Engineer: The target is a bacterial YkgJ family cysteine cluster protein: MTRASRVTELPLLVGQLHSKLDAALSSSRARFAQVPTRCQSGCDACCHYPVQATLVEAYCVYRALDPGRMAAVRAYRDAYLARLDERGEPQDEEAEALLAWGLPCPLLEGGRCTAYETRPIACRACHSYSDPALCNQVRANVLRDPGSREVAVQALELAIELEVAVSLPHRTTLLPFLLYALDREPGDSPEAKLSSLSYKLR

The starting nanobody, numbered sequentially, is: QVQLVETGGGLVQPGGSLKLSCAASGSIPRINFMGWYRQAPGKQRELVATMNDRGFPTSEDSVKGRFTISRDNAKNTVYLQMNSLKPEDTAVYYCNAIVIDWRVNDYWGQGTQVTVSS

Analyst: Every structure and binding outcome here comes from computation, not experiment.

Engineer: What happens to affinity when Asp106Tyr is introduced into the binder's CDR3?

Analyst: Predicted affinity rises, making this mutant the incumbent, the design to beat. Asp106 hydrogen-bonds to the target's His170. Tyrosine instead rests against His170 and Thr172 and hydrogen-bonds to the latter, while the backbone of binder Val104 gains a hydrogen bond to target Gln52. A larger, uncharged side chain may suit this patch, despite some packing lost elsewhere.

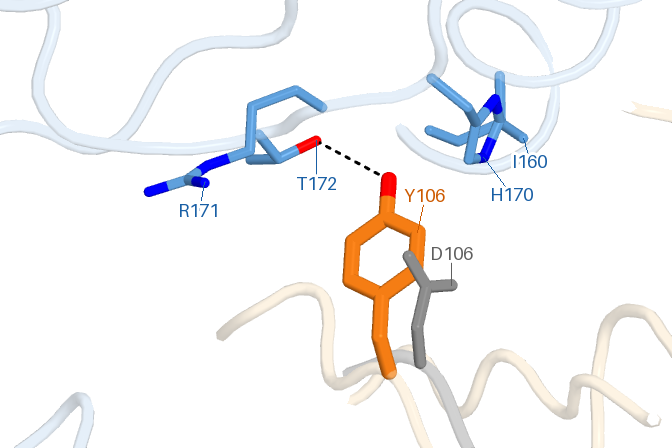
Asp106Tyr near target His170 and Thr172, with the old side chain gray, the new one orange and target residues blue. In every panel, a dashed line is a polar contact in that particular model; the text counts only contacts that most of the models share.

Engineer: What's the verdict on Arg30Ile, in CDR1?

Analyst: Unfavourable, with weaker predicted binding. Arg30 forms a salt bridge with the target's Glu157, whereas isoleucine finds no lasting contact. Losing that charge pair probably matters in this incumbent, which stays.

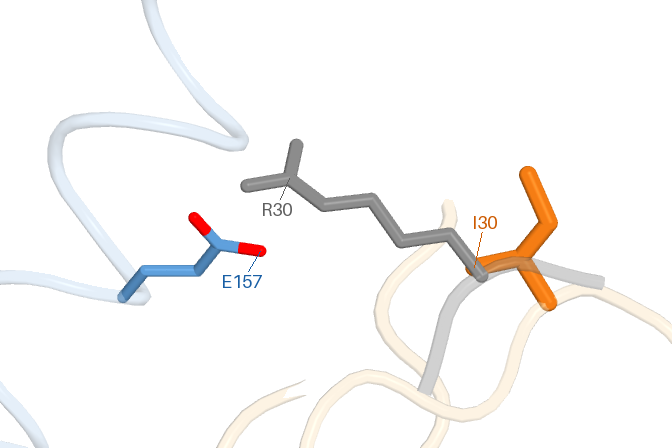
Arg30Ile beside target Glu157.

Engineer: Is the Asp53Arg mutant a weaker or stronger partner for the target?

Analyst: Stronger, the predictions say, and it becomes the incumbent. In CDR2, Asp53 puts a negative charge close to the target's Glu157. Arginine replaces that likely repulsion with salt bridges to Glu150 and Glu157, though binder Arg30 gives up its own bridge to Glu157.

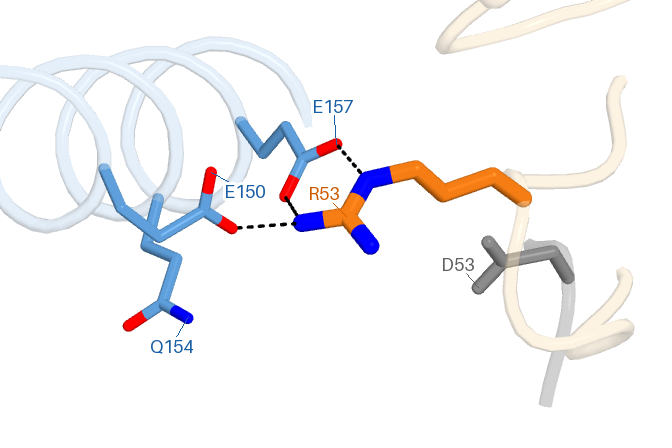
Asp53Arg with target Glu150, Gln154 and Glu157.

Engineer: Say what Asp101Gly, in CDR3, does to the interaction.

Analyst: It loosens the modelled interaction, so Asp101 stays. Both residues only graze the target's Arg149 and Val153, so direct contacts explain little. Binder Arg53 does lose its bridge to Glu150, and removing a negative charge near Arg149 may also cost something.

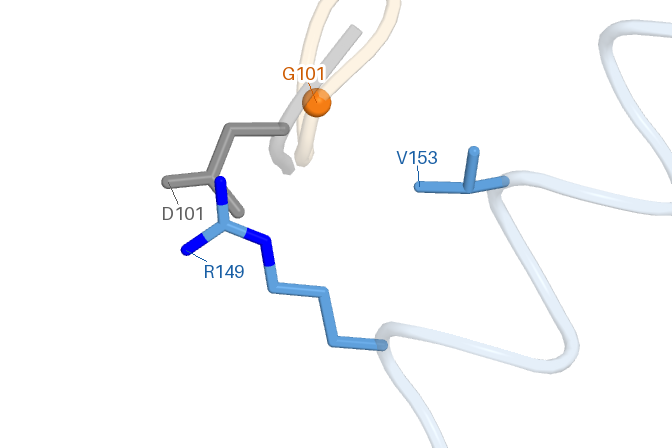
Asp101Gly near target Arg149 and Val153.

Engineer: Does Arg30Leu weaken the interaction?

Analyst: No, the predicted interaction is essentially unaffected, and the incumbent stands. Arg30 now pairs with the target's Glu150. Leucine makes no stable contact, and binder Arg53 loses Glu150 too. The contacts don't explain why this is tolerated, but Arg30 may matter less once Arg53 covers Glu157.

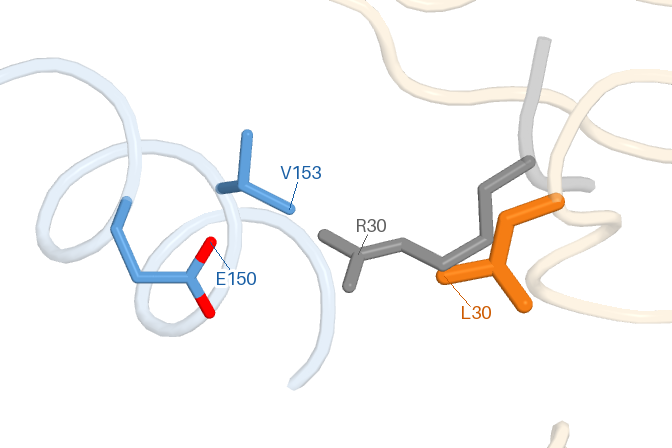
Arg30Leu near target Glu150 and Val153.

Engineer: What happens to affinity with Tyr106Leu?

Analyst: Computed affinity rises, and this mutant takes over as the incumbent. Tyr106 by now touches the target's Glu93, His170 and Thr172, with hydrogen bonds to Glu93 and Thr172. Leucine keeps only the His170 contact. Elsewhere, the binder's framework residues Glu46 and Leu47 settle against target Tyr199, Leu47 leaving Val164, and binder Trp102 meets Ala152. Tyrosine's hydrogen bonds are evidently dispensable, and a smaller hydrophobic group may let the whole binder seat better.

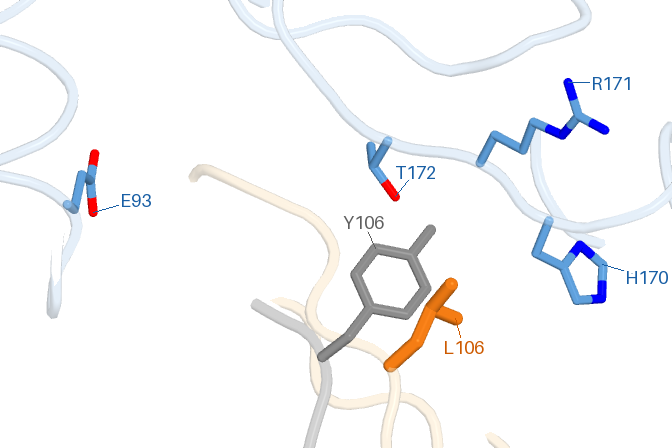
Tyr106Leu with target Glu93, His170 and Thr172.

Engineer: What's the verdict on Phe33Ile, in CDR1?

Analyst: Strongly unfavourable, with much weaker predicted binding. The phenyl ring lies across Glu157, Ile160 and Glu161 on a target helix. Isoleucine reaches only Ile160, and the binder's Glu46 and Leu47 come away from Tyr199. Hydrophobicity alone seems insufficient here.

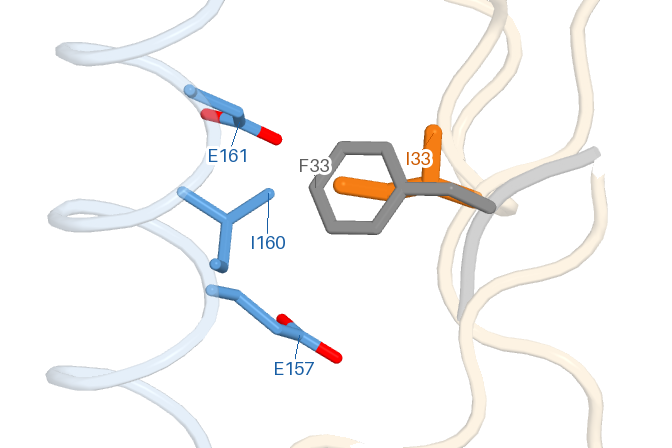
Phe33Ile against target Glu157, Ile160 and Glu161.

Engineer: Is Phe33Leu a weaker or stronger partner?

Analyst: Far weaker, it appears from the modelling. Leucine merely brushes the target's Ile160, Val164 and His170, in place of the ring's close fit along the helix. Binder Tyr37 also loses a hydrogen bond to His170, and Glu46 and Leu47 again leave Tyr199. That points to the ring's breadth and flat shape as what counts.

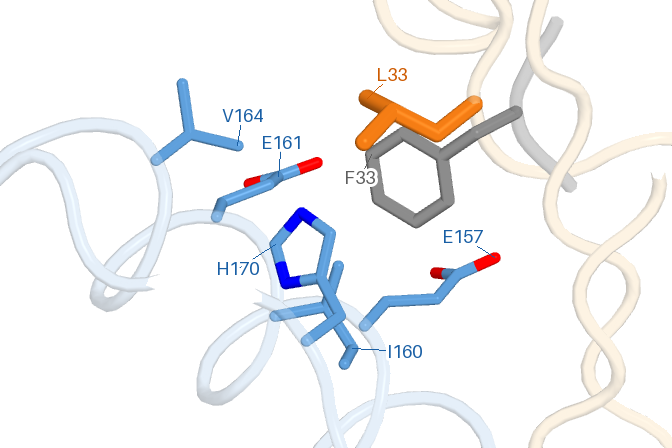
Phe33Leu with target Glu157, Ile160, Glu161, Val164 and His170.

Engineer: Say what Val104Ala, in CDR3, does to the interaction.

Analyst: It loosens the predicted interaction sharply. Valine nestles against the target's Leu156, Ile160 and Thr172, which alanine hardly reaches. Trimming it probably leaves a gap in a largely hydrophobic patch. Several framework contacts go too, and a new salt bridge from binder Arg54 to target Glu161 doesn't compensate.

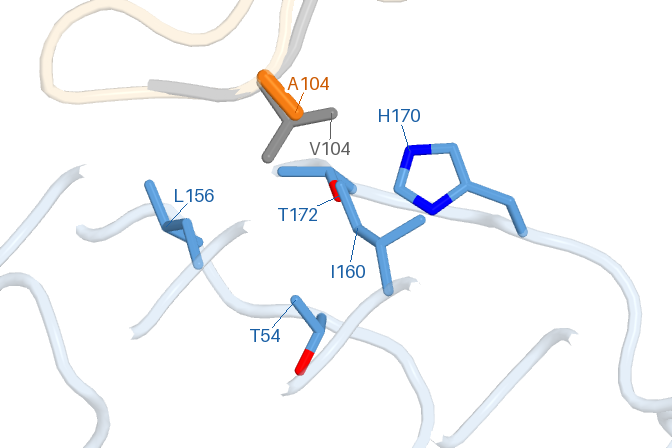
Val104Ala among target Leu156, Ile160, His170 and Thr172.

Engineer: Does Asp101Ser weaken the interaction?

Analyst: Yes, it is expected to. In the current incumbent, Asp101 forms a salt bridge with the target's Arg149, while serine only skims that area. Binder Gln44 also loses touch with Tyr199. With glycine and serine both falling short, the negative charge looks useful.

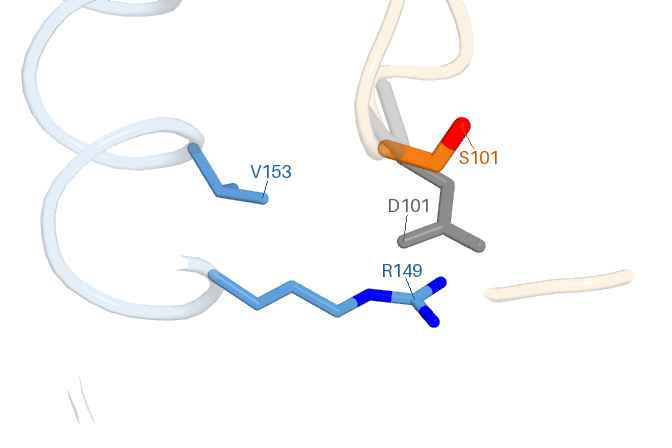
Asp101Ser near target Arg149 and Val153.

Engineer: What happens to affinity with Arg103Asn, in CDR3?

Analyst: Predicted affinity falls steeply. Arg103 lies along the target's Gln52 and forms salt bridges with Glu93 and Glu96. Asparagine, shorter and neutral, keeps just a faint touch on Gln52, and the binder's Glu46 and Leu47 lose Tyr199. This acidic pair seems to need both reach and positive charge.

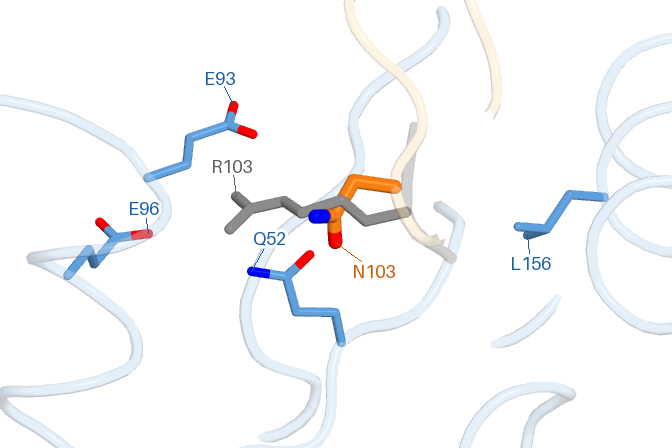
Arg103Asn with target Gln52, Glu93 and Glu96.

Engineer: What's the verdict on Phe33Asp?

Analyst: Very unfavourable, with far weaker computed binding. Of the ring's contacts, only a trace with the target's Ile160 survives, and framework contacts with His170 and Tyr199 are lost. Aspartate may be repelled by Glu157 and Glu161, but the neutral replacements also fare badly, so losing the ring could be explanation enough.

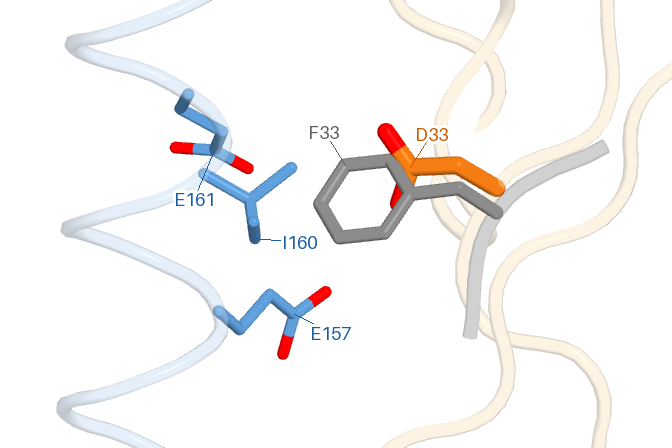
Phe33Asp facing target Glu157, Ile160 and Glu161.

Engineer: Is Arg103Gly a weaker or stronger partner?

Analyst: Weaker in the predictions, though less drastically than the asparagine mutant. The bridges to the target's Glu93 and Glu96 vanish again, leaving glancing contact with Gln52 and Leu156, and binder Trp102 loses Arg144. The framework stays on Tyr199 this time, which may soften the loss.

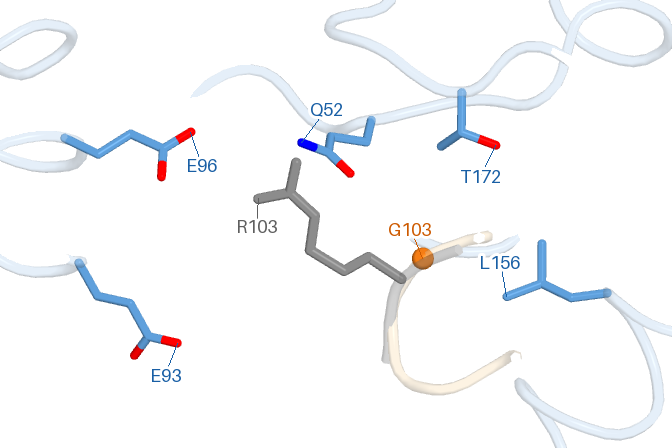
Arg103Gly near target Gln52, Glu93, Glu96 and Leu156.

Engineer: Say what Arg53Ile does to the interaction.

Analyst: It greatly loosens the modelled interaction. The salt bridges to the target's Glu150 and Glu157 disappear, isoleucine finds no partner, and the binder's framework slips off Tyr199. This suggests that arginine contributes real attraction, beyond removing the original aspartate's repulsion.

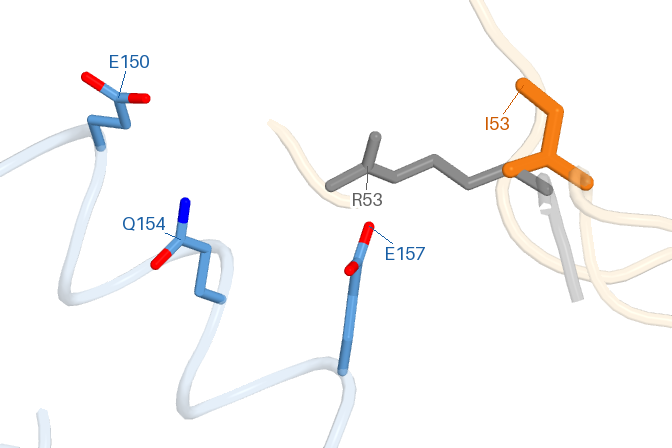
Arg53Ile with target Glu150, Gln154 and Glu157.

Engineer: Does Ile98Thr, in CDR3, weaken the interaction?

Analyst: Yes, severely, by prediction. Isoleucine sits against the target's His170, and threonine hydrogen-bonds to it instead. Meanwhile binder Tyr37 loses its own bond to His170, and Glu46 and Leu47 lose Tyr199. The new hydrogen bond appears a poor trade for nonpolar bulk.

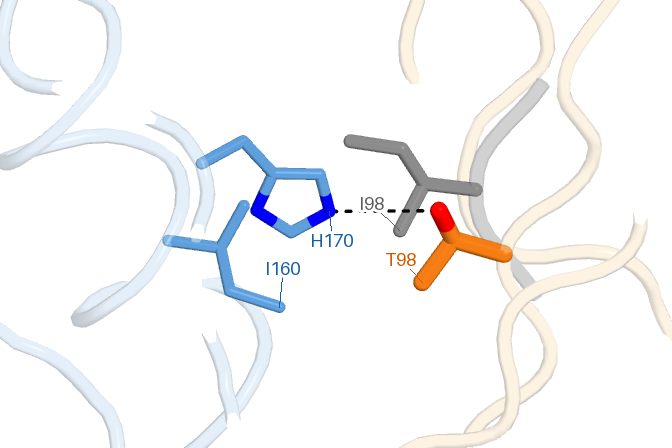
Ile98Thr near target Ile160 and His170.

Engineer: Which design comes out best overall?

Analyst: The incumbent carrying Asp53Arg and Asp106Leu, the latter reached by way of tyrosine. Its predicted binding is far better than the starting design's, and its interface is modelled with confidence.

Its sequence is: QVQLVETGGGLVQPGGSLKLSCAASGSIPRINFMGWYRQAPGKQRELVATMNRRGFPTSEDSVKGRFTISRDNAKNTVYLQMNSLKPEDTAVYYCNAIVIDWRVNLYWGQGTQVTVSS

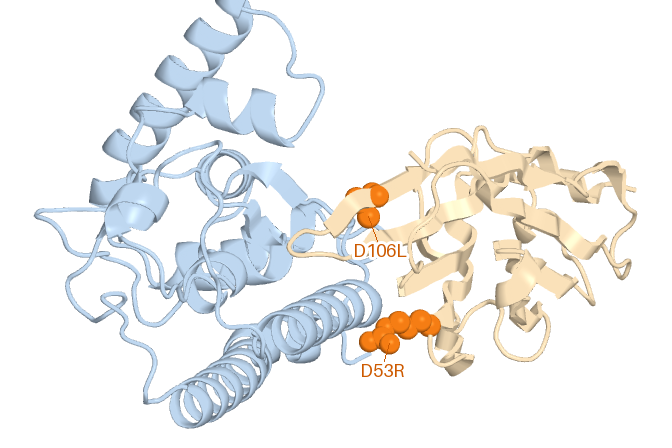
The final complex, with the target pale blue, the binder pale orange and the side chains that differ from the start as orange spheres.

Engineer: What does this target want from a binder?

Analyst: The predictions favour matched charges around a snug hydrophobic centre. On the binder, that means Arg53 facing the target's Glu150 and Glu157, Arg103 reaching Glu93 and Glu96, and Asp101 beside Arg149. Arg30 seems less important once Arg53 is present.

For the centre, they favour the ring of Phe33 across the target helix at Ile160, Val104 against Leu156, Ile160 and Thr172, and nonpolar Ile98 and Leu106 at His170. The binder's Ile100 and Trp102 also make contact, but no mutant tests them. Framework contact from Glu46 and Leu47 to the target's Tyr199 is lost in all the steepest declines, though it may only reflect good seating.

The predictions argue against an acid at binder position 53, neutralising 53, 101 or 103, shrinking Phe33 or Val104, and giving up hydrophobic packing at 98 for a hydrogen bond.